Design review: a nanobody against a Pseudomonadota heme-binding protein

The starting design is a 122-residue nanobody that meets its target, a heme-binding protein from Pseudomonadota, mainly along helices and loops. Every structure and outcome here is a computational prediction, and none comes from an assay.

Target sequence: MKTLLPLTLLAASLPALAAQPDILPVKQIGLELARDIAMASVEACRKDGYNVSAVVIDRAGNLQVAMRDSLAARHTLEIAERKAGMAVMSGSDSGEFRATRADIRPELNPINGLIVMDGALPIRAAGSLIGAVGVSGAPGGDKDRACAAAALSKVEERLEFAM

Starting nanobody: QVQLQESGGGLVQAGGSLRLSCAVSGSTSNIFSLDWYRQAPGKQRELVASLIFDIETDYADSVKGRFTITRDNAKNTVYLQMNSLKPEDTAVYYCHAQRFLGPRSFKTESYWGQGTQVTVSS

Backbone model:
Amino acid sequence: MKTLLPLTLLAASLPALAAQPDILPVKQIGLELARDIAMASVEACRKDGYNVSAVVIDRAGNLQVAMRDSLAARHTLEIAERKAGMAVMSGSDSGEFRATRADIRPELNPINGLIVMDGALPIRAAGSLIGAVGVSGAPGGDKDRACAAAALSKVEERLEFAM
Amino acid sequence: QVQLQESGGGLVQAGGSLRLSCAVSGSTSNIFSLDWYRQAPGKQRELVASLIFDIETDYADSVKGRFTITRDNAKNTVYLQMNSLKPEDTAVYYCHAQRFLGPRSFKTESYWGQGTQVTVSS
């Protein structure tokens, strides 16, 4: 009770939502972390016998890393990137977005860089969205997502203690 | 420019199987999505299955493990194999295609078939 009173006095600081600064800082995923997430996604799918592409995009949706396992079909690169785009745009698991907004799939799928399908996860470092990872080529988008989830679990400490 | 014609609908008992066909003709280059939708009486049309770039499949949760979308490129035909049918699967099933209007265009068109009735009796 008493400890909350000073916090209410700080509310005026955040109502500075009246104006944004001219230059906004944003966190970006680094190449080495992106590489390791993409490789870990491919490796996780290999353990289950799946040949996939894994793509990491940054917060703006720009391609950072694209990896296609040697036997994964050519178009899995584009599909993986588009899944990741959905995760960055929505800020959520692309499968969760699909589950709630399949009704607009025909409108979104033609947009370059988007596809309403399971298989991508946002990448967050200490709560900040820094990119997304998408996977394509497993027998179902839920299995693609599981590979991405395993990769993110493998780098969990690097995400939690990122500067 | 794309024509879609469904066939294979009908009456089937619960637990049975049915295969729908969708003949695809016309300007079939640049098709990137081939889908099955369904609409039950009084309900909104819903996605059932998709084939994206001839590689990636996607299924509604309610049909996963029971339905399979495939394509025979030689016959320009898309199939929906429906197994373990339930009364809840009763609907008009629509074939849907989406294509880019050109290799350098982000503009698209959707094409719908006329639909085929599937009725699953208990």

Numbering runs sequentially along each chain, with no antibody scheme, and all mutations are in the binder. In CDR2, F53 and I55 lie against the target helix bearing H75 and I79, and I52 touches target I115 and M117. Binder E56, D58 and D35 form salt bridges with target K83, R98 and R105, respectively. CDR3 and F32 of CDR1 gather around target P110. Each mutant is built on the baseline, the best design so far.

1. Summary for F32H, S50A and F53L: a predicted setback. No reliable pose emerges. In the baseline, F32 rests on target N109 and P110, S50 hydrogen-bonds to target R105, and F53 covers target H75, E78 and I79. Losing aromatic surface or the hydroxyl could matter, but the effects cannot be separated.

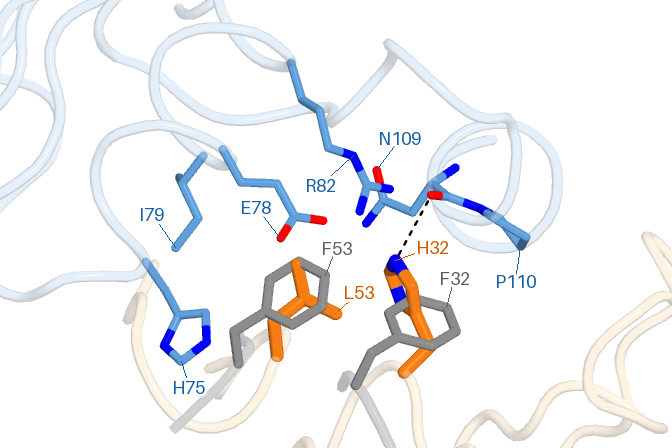
F53L and F32H near target H75, E78, I79, R82, N109 and P110, with old side chains gray, new ones orange and target residues blue. Dashes in these pictures mark polar contacts in a single prediction; the text counts only contacts that most of the models share.

2. The binder carrying S50T and E56Y, both in CDR2, is predicted to underperform the baseline. Its placement is uncertain. E56 normally pairs with target K83 and hydrogen-bonds to target S136. Tyrosine removes a possible repulsion from target D144 but cannot form the salt bridge, while threonine adds bulk beside target R105.

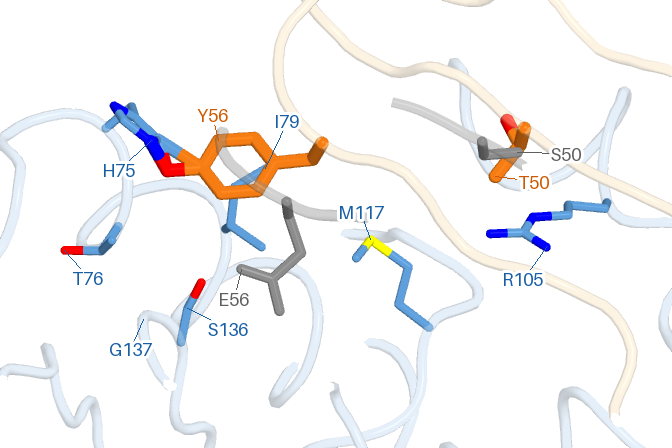
E56Y and S50T near target H75, T76, I79, R105, M117, S136 and G137.

3. As for Q98N, F106Y and T108G in CDR3, the binder is expected to bind far better. N98 gives up glutamine's hydrogen bond to the target P106 backbone but still touches target P110. G108 and Y106 make backbone-to-backbone hydrogen bonds with target P110 and N112, respectively. Binder Y106 and K107 reach target I111, and F32 shifts to target R82. The smaller side chains may let the backbones approach, though no mutation is isolated. This becomes the baseline.

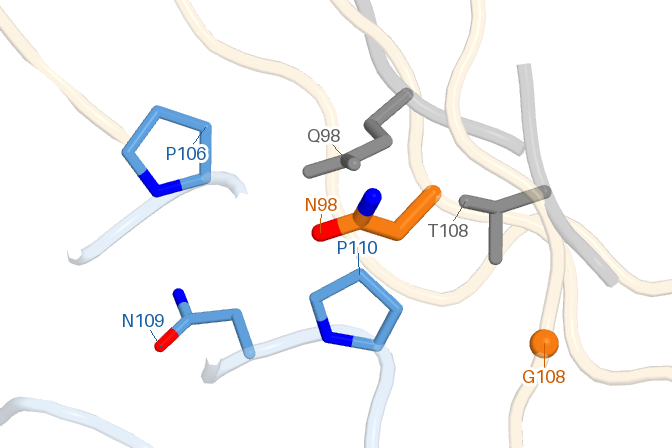
Q98N and T108G near target P106, N109 and P110.

4. In the modelled complex, the E56Q and D58E mutant binds far less favorably than the baseline. It finds no convincing pose. Glutamine removes the charge facing target K83, and glutamate lengthens a side chain that by now bridges to both target R98 and R105. Charge, reach or both may be responsible.

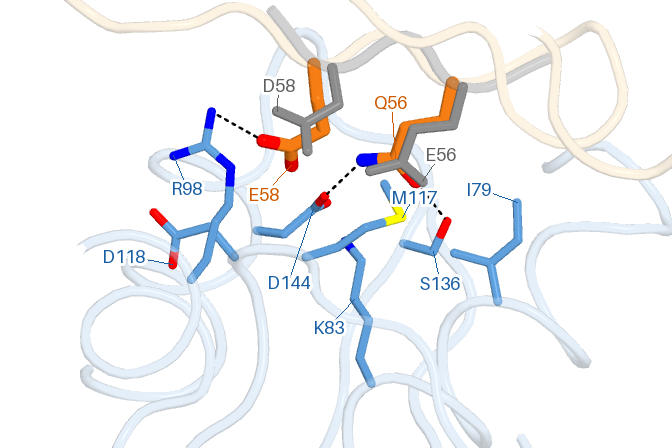
E56Q and D58E near target I79, K83, R98, M117, D118, S136 and D144.

5. Summary for Y106F: a predicted improvement. The restored phenylalanine keeps the contact with target I111 and the backbone bond to target N112, while binder F100 and G102 newly engage N112. The hydroxyl appears unnecessary, and the loop may settle better without it. This suggests that mutant 3 owed its gain to Q98N, T108G or both. Y106F is carried forward.

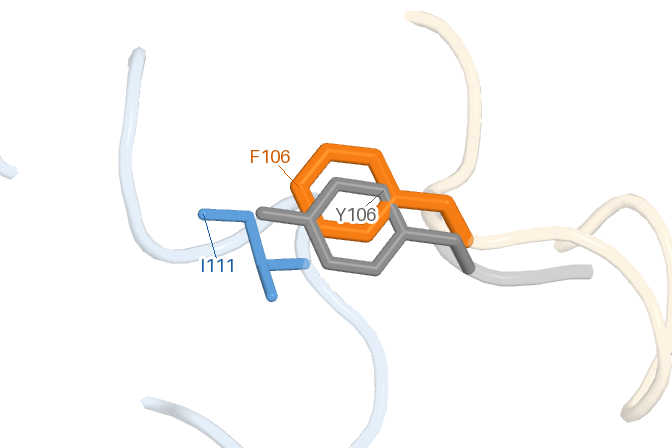
Y106F beside target I111.

6. With F53S, I55H and Y59Q in CDR2, the binder is predicted to fall far short of the baseline. S53 retains only target H75, and H55 only target A73, so both leave target I79. Q59 preserves the backbone bond to target R98, but some contacts elsewhere lapse. Stripping nonpolar cover from the helix is a plausible cause.

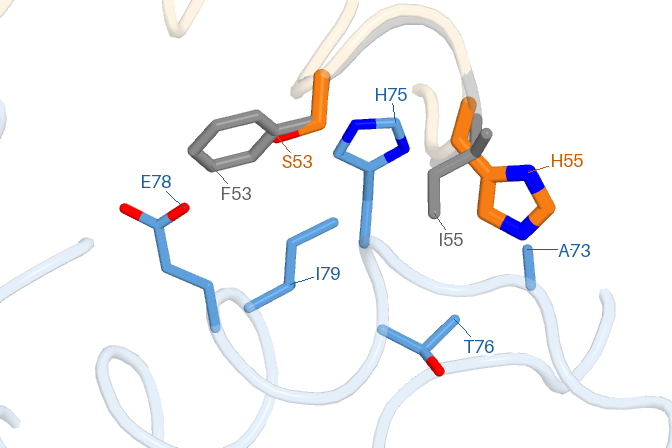
F53S and I55H near target A73, H75, T76, E78 and I79.

7. As for S50T and I55V, the computed binding is far worse. T50 loses serine's hydrogen bond to target R105. V55 keeps target A73 but no longer reaches H75, T76 or I79. Both substitutions are conservative, yet position 50 may lack room and position 55 may need length.

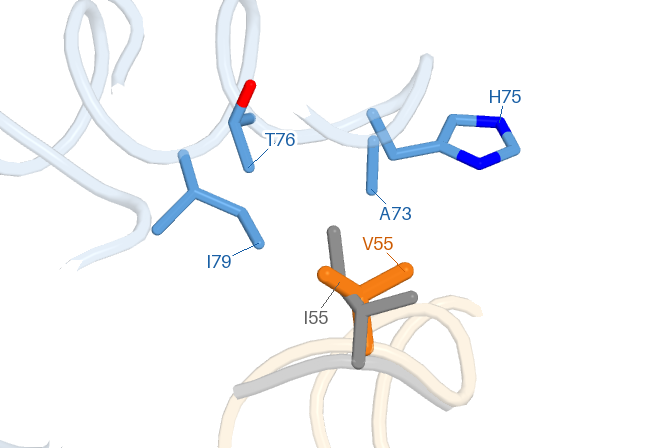
I55V near target A73, H75, T76 and I79.

8. Modelling has the F53M, N98S and G102L mutant binding far less favorably. M53 touches the same helix residues as phenylalanine. In CDR3, however, S98 only grazes target P110, L102 loses glycine's backbone bond to target N112, and F106 and K107 leave target I111. A disturbed CDR3 is a likely explanation, though methionine may also fit less well.

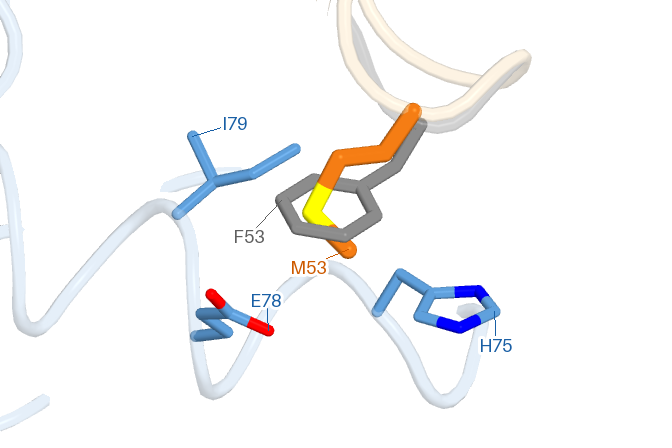
F53M near target H75, E78 and I79.

9. Summary for S50G and S110V: a predicted improvement. In CDR3, valine packs against target P110, which serine hardly reached, and its nonpolar side chain suits the proline ring. G50 gives up the hydrogen bond to target R105, but binder D35 regains its salt bridge to that arginine, perhaps because there is more room. Either mutation could account for the gain, and both enter the baseline.

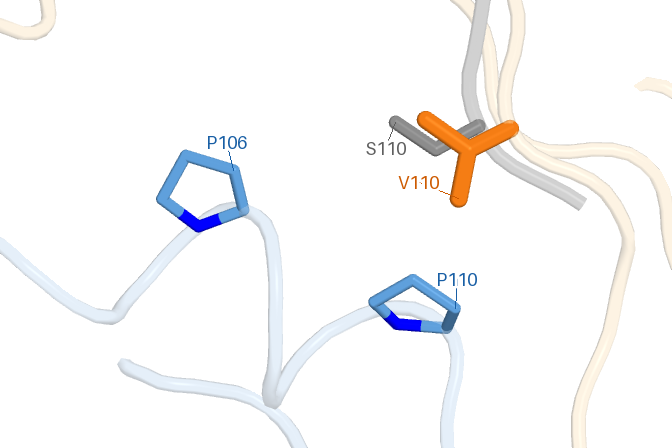
S110V near target P106 and P110.

10. The binder carrying D35K, I55P and F100L is predicted to underperform the baseline by a wide margin. No dependable pose is found. Lysine puts a positive charge where aspartate paired with target R105, proline constrains CDR2 at the helix, and leucine removes the ring against target N112. The charge reversal is an obvious suspect, but is not tested alone.

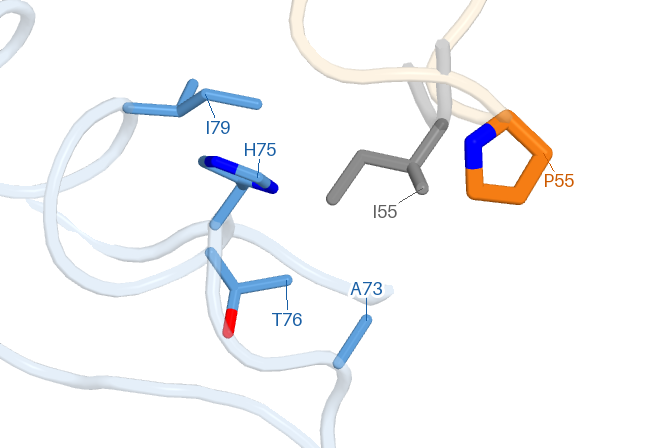
I55P, laid onto the earlier design's pose, near target A73, H75, T76 and I79.

11. As for I52L, F53L and N98S, the binder is expected to bind far worse. L52 keeps target I115 and M117 but loses I79, while L53 retains phenylalanine's partners. S98 has no stable contact, and CDR3 loosens from target I111 and N112. The resemblance to mutant 8 casts suspicion on N98S, although both mutants also replace F53.

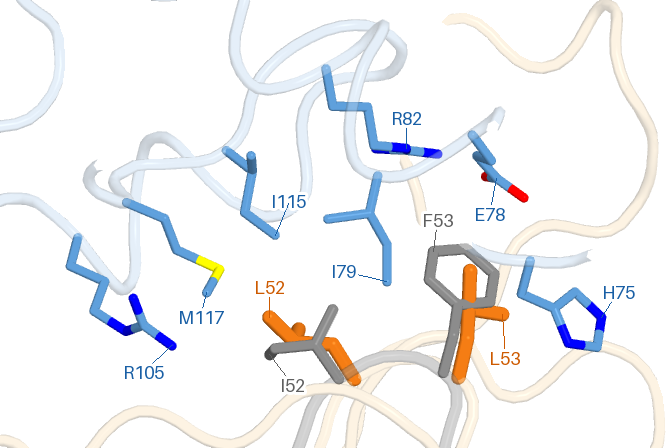
F53L and I52L near target H75, E78, I79, R82, R105, I115 and M117.

12. In the model, the G50W and F53N mutant binds far less favorably. Its pose is unresolved. Tryptophan probably crowds the space beside target R105, and asparagine offers target H75 and I79 a small polar group in place of a ring. Either could unseat CDR2.

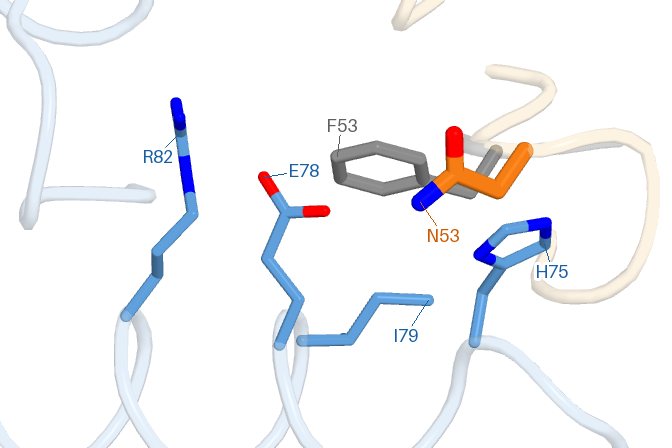
F53N near target H75, E78, I79 and R82.

13. Summary for S105G: a predicted setback. The backbone hydrogen bond between this CDR3 position and target N112 fades to a marginal touch. Since the bond uses the backbone, serine may help indirectly, by holding the loop in a shape that flexible glycine does not maintain.

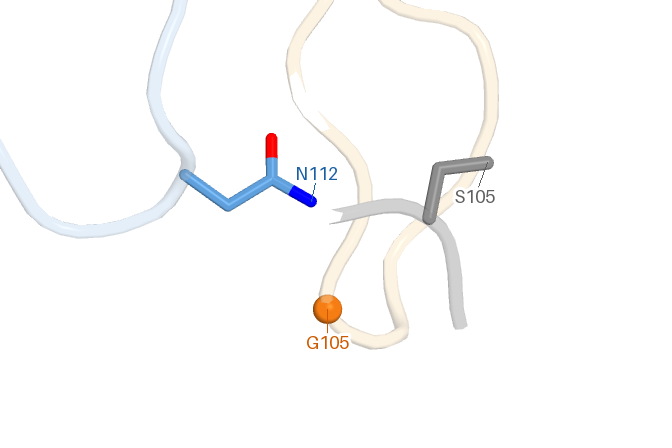
S105G beside target N112.

14. Carrying N98Y, the binder is predicted to perform far below the baseline. Tyrosine keeps target P110 and adds N109, but binder G102 loses its bond to target N112, and F32 and F100 pick up other partners. The large ring seems to displace neighboring loops, so extra contact need not mean a better fit.

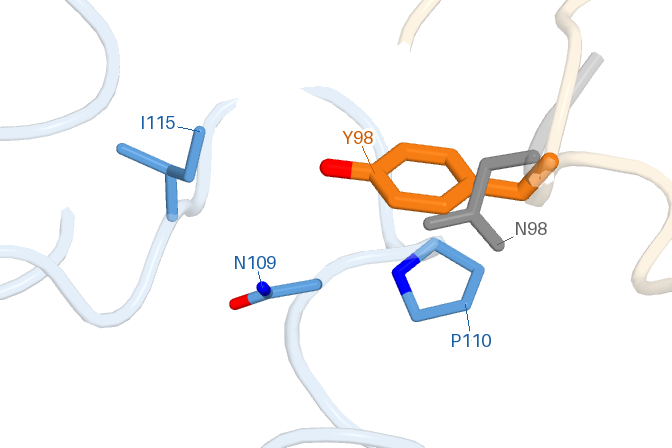
N98Y near target N109, P110 and I115.

15. As for I55L, the computed binding is about the same as before. Leucine keeps target A73, H75 and T76 while losing I79. That last contact therefore looks dispensable at this position if a similarly sized nonpolar residue covers the rest. The baseline keeps isoleucine.

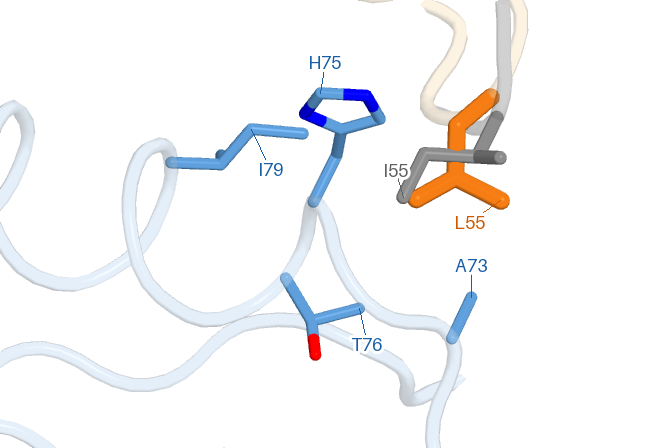
I55L near target A73, H75, T76 and I79.

The best design is mutant 9, which combines S50G, Q98N, T108G and S110V, with F106 as at the start. It is predicted to bind far better than the starting design, with a confidently modelled interface.

Final sequence: QVQLQESGGGLVQAGGSLRLSCAVSGSTSNIFSLDWYRQAPGKQRELVAGLIFDIETDYADSVKGRFTITRDNAKNTVYLQMNSLKPEDTAVYYCHANRFLGPRSFKGEVYWGQGTQVTVSS

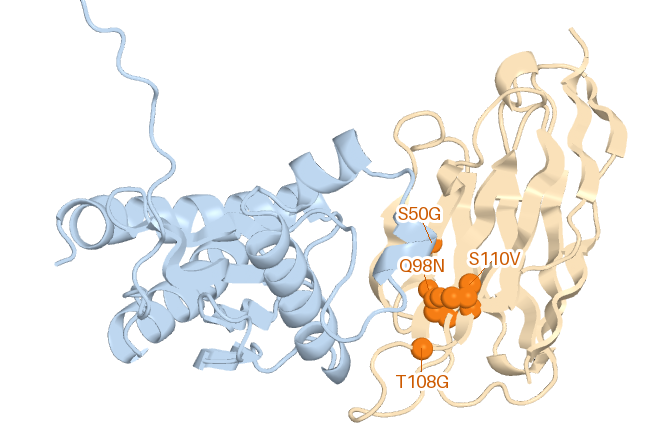
The whole final complex, with the target pale blue, the binder pale orange and side chains that differ from the start as orange spheres.

The predictions favor nonpolar cover over the target's A73 to I79 stretch and its I115 and M117, supplied by binder I52, F53 and isoleucine or leucine at 55. They favor acidic D35, E56 and D58 opposite target R105, K83 and R98, with little bulk at binder position 50. Support for most of these choices comes from combined mutations, so individual requirements remain uncertain.

Along target P110 to N112, the predictions favor a close-fitting CDR3 that makes backbone hydrogen bonds through G102, S105, F106 and G108, with N98 and nonpolar V110 against the proline. Single mutations support asparagine over tyrosine at 98, serine over glycine at 105, and phenylalanine over tyrosine at 106. The changes to avoid, on this computed evidence, are neutralizing or reversing the acids, putting small or polar residues against the helix, and adding bulk at binder positions 50, 98 or 102.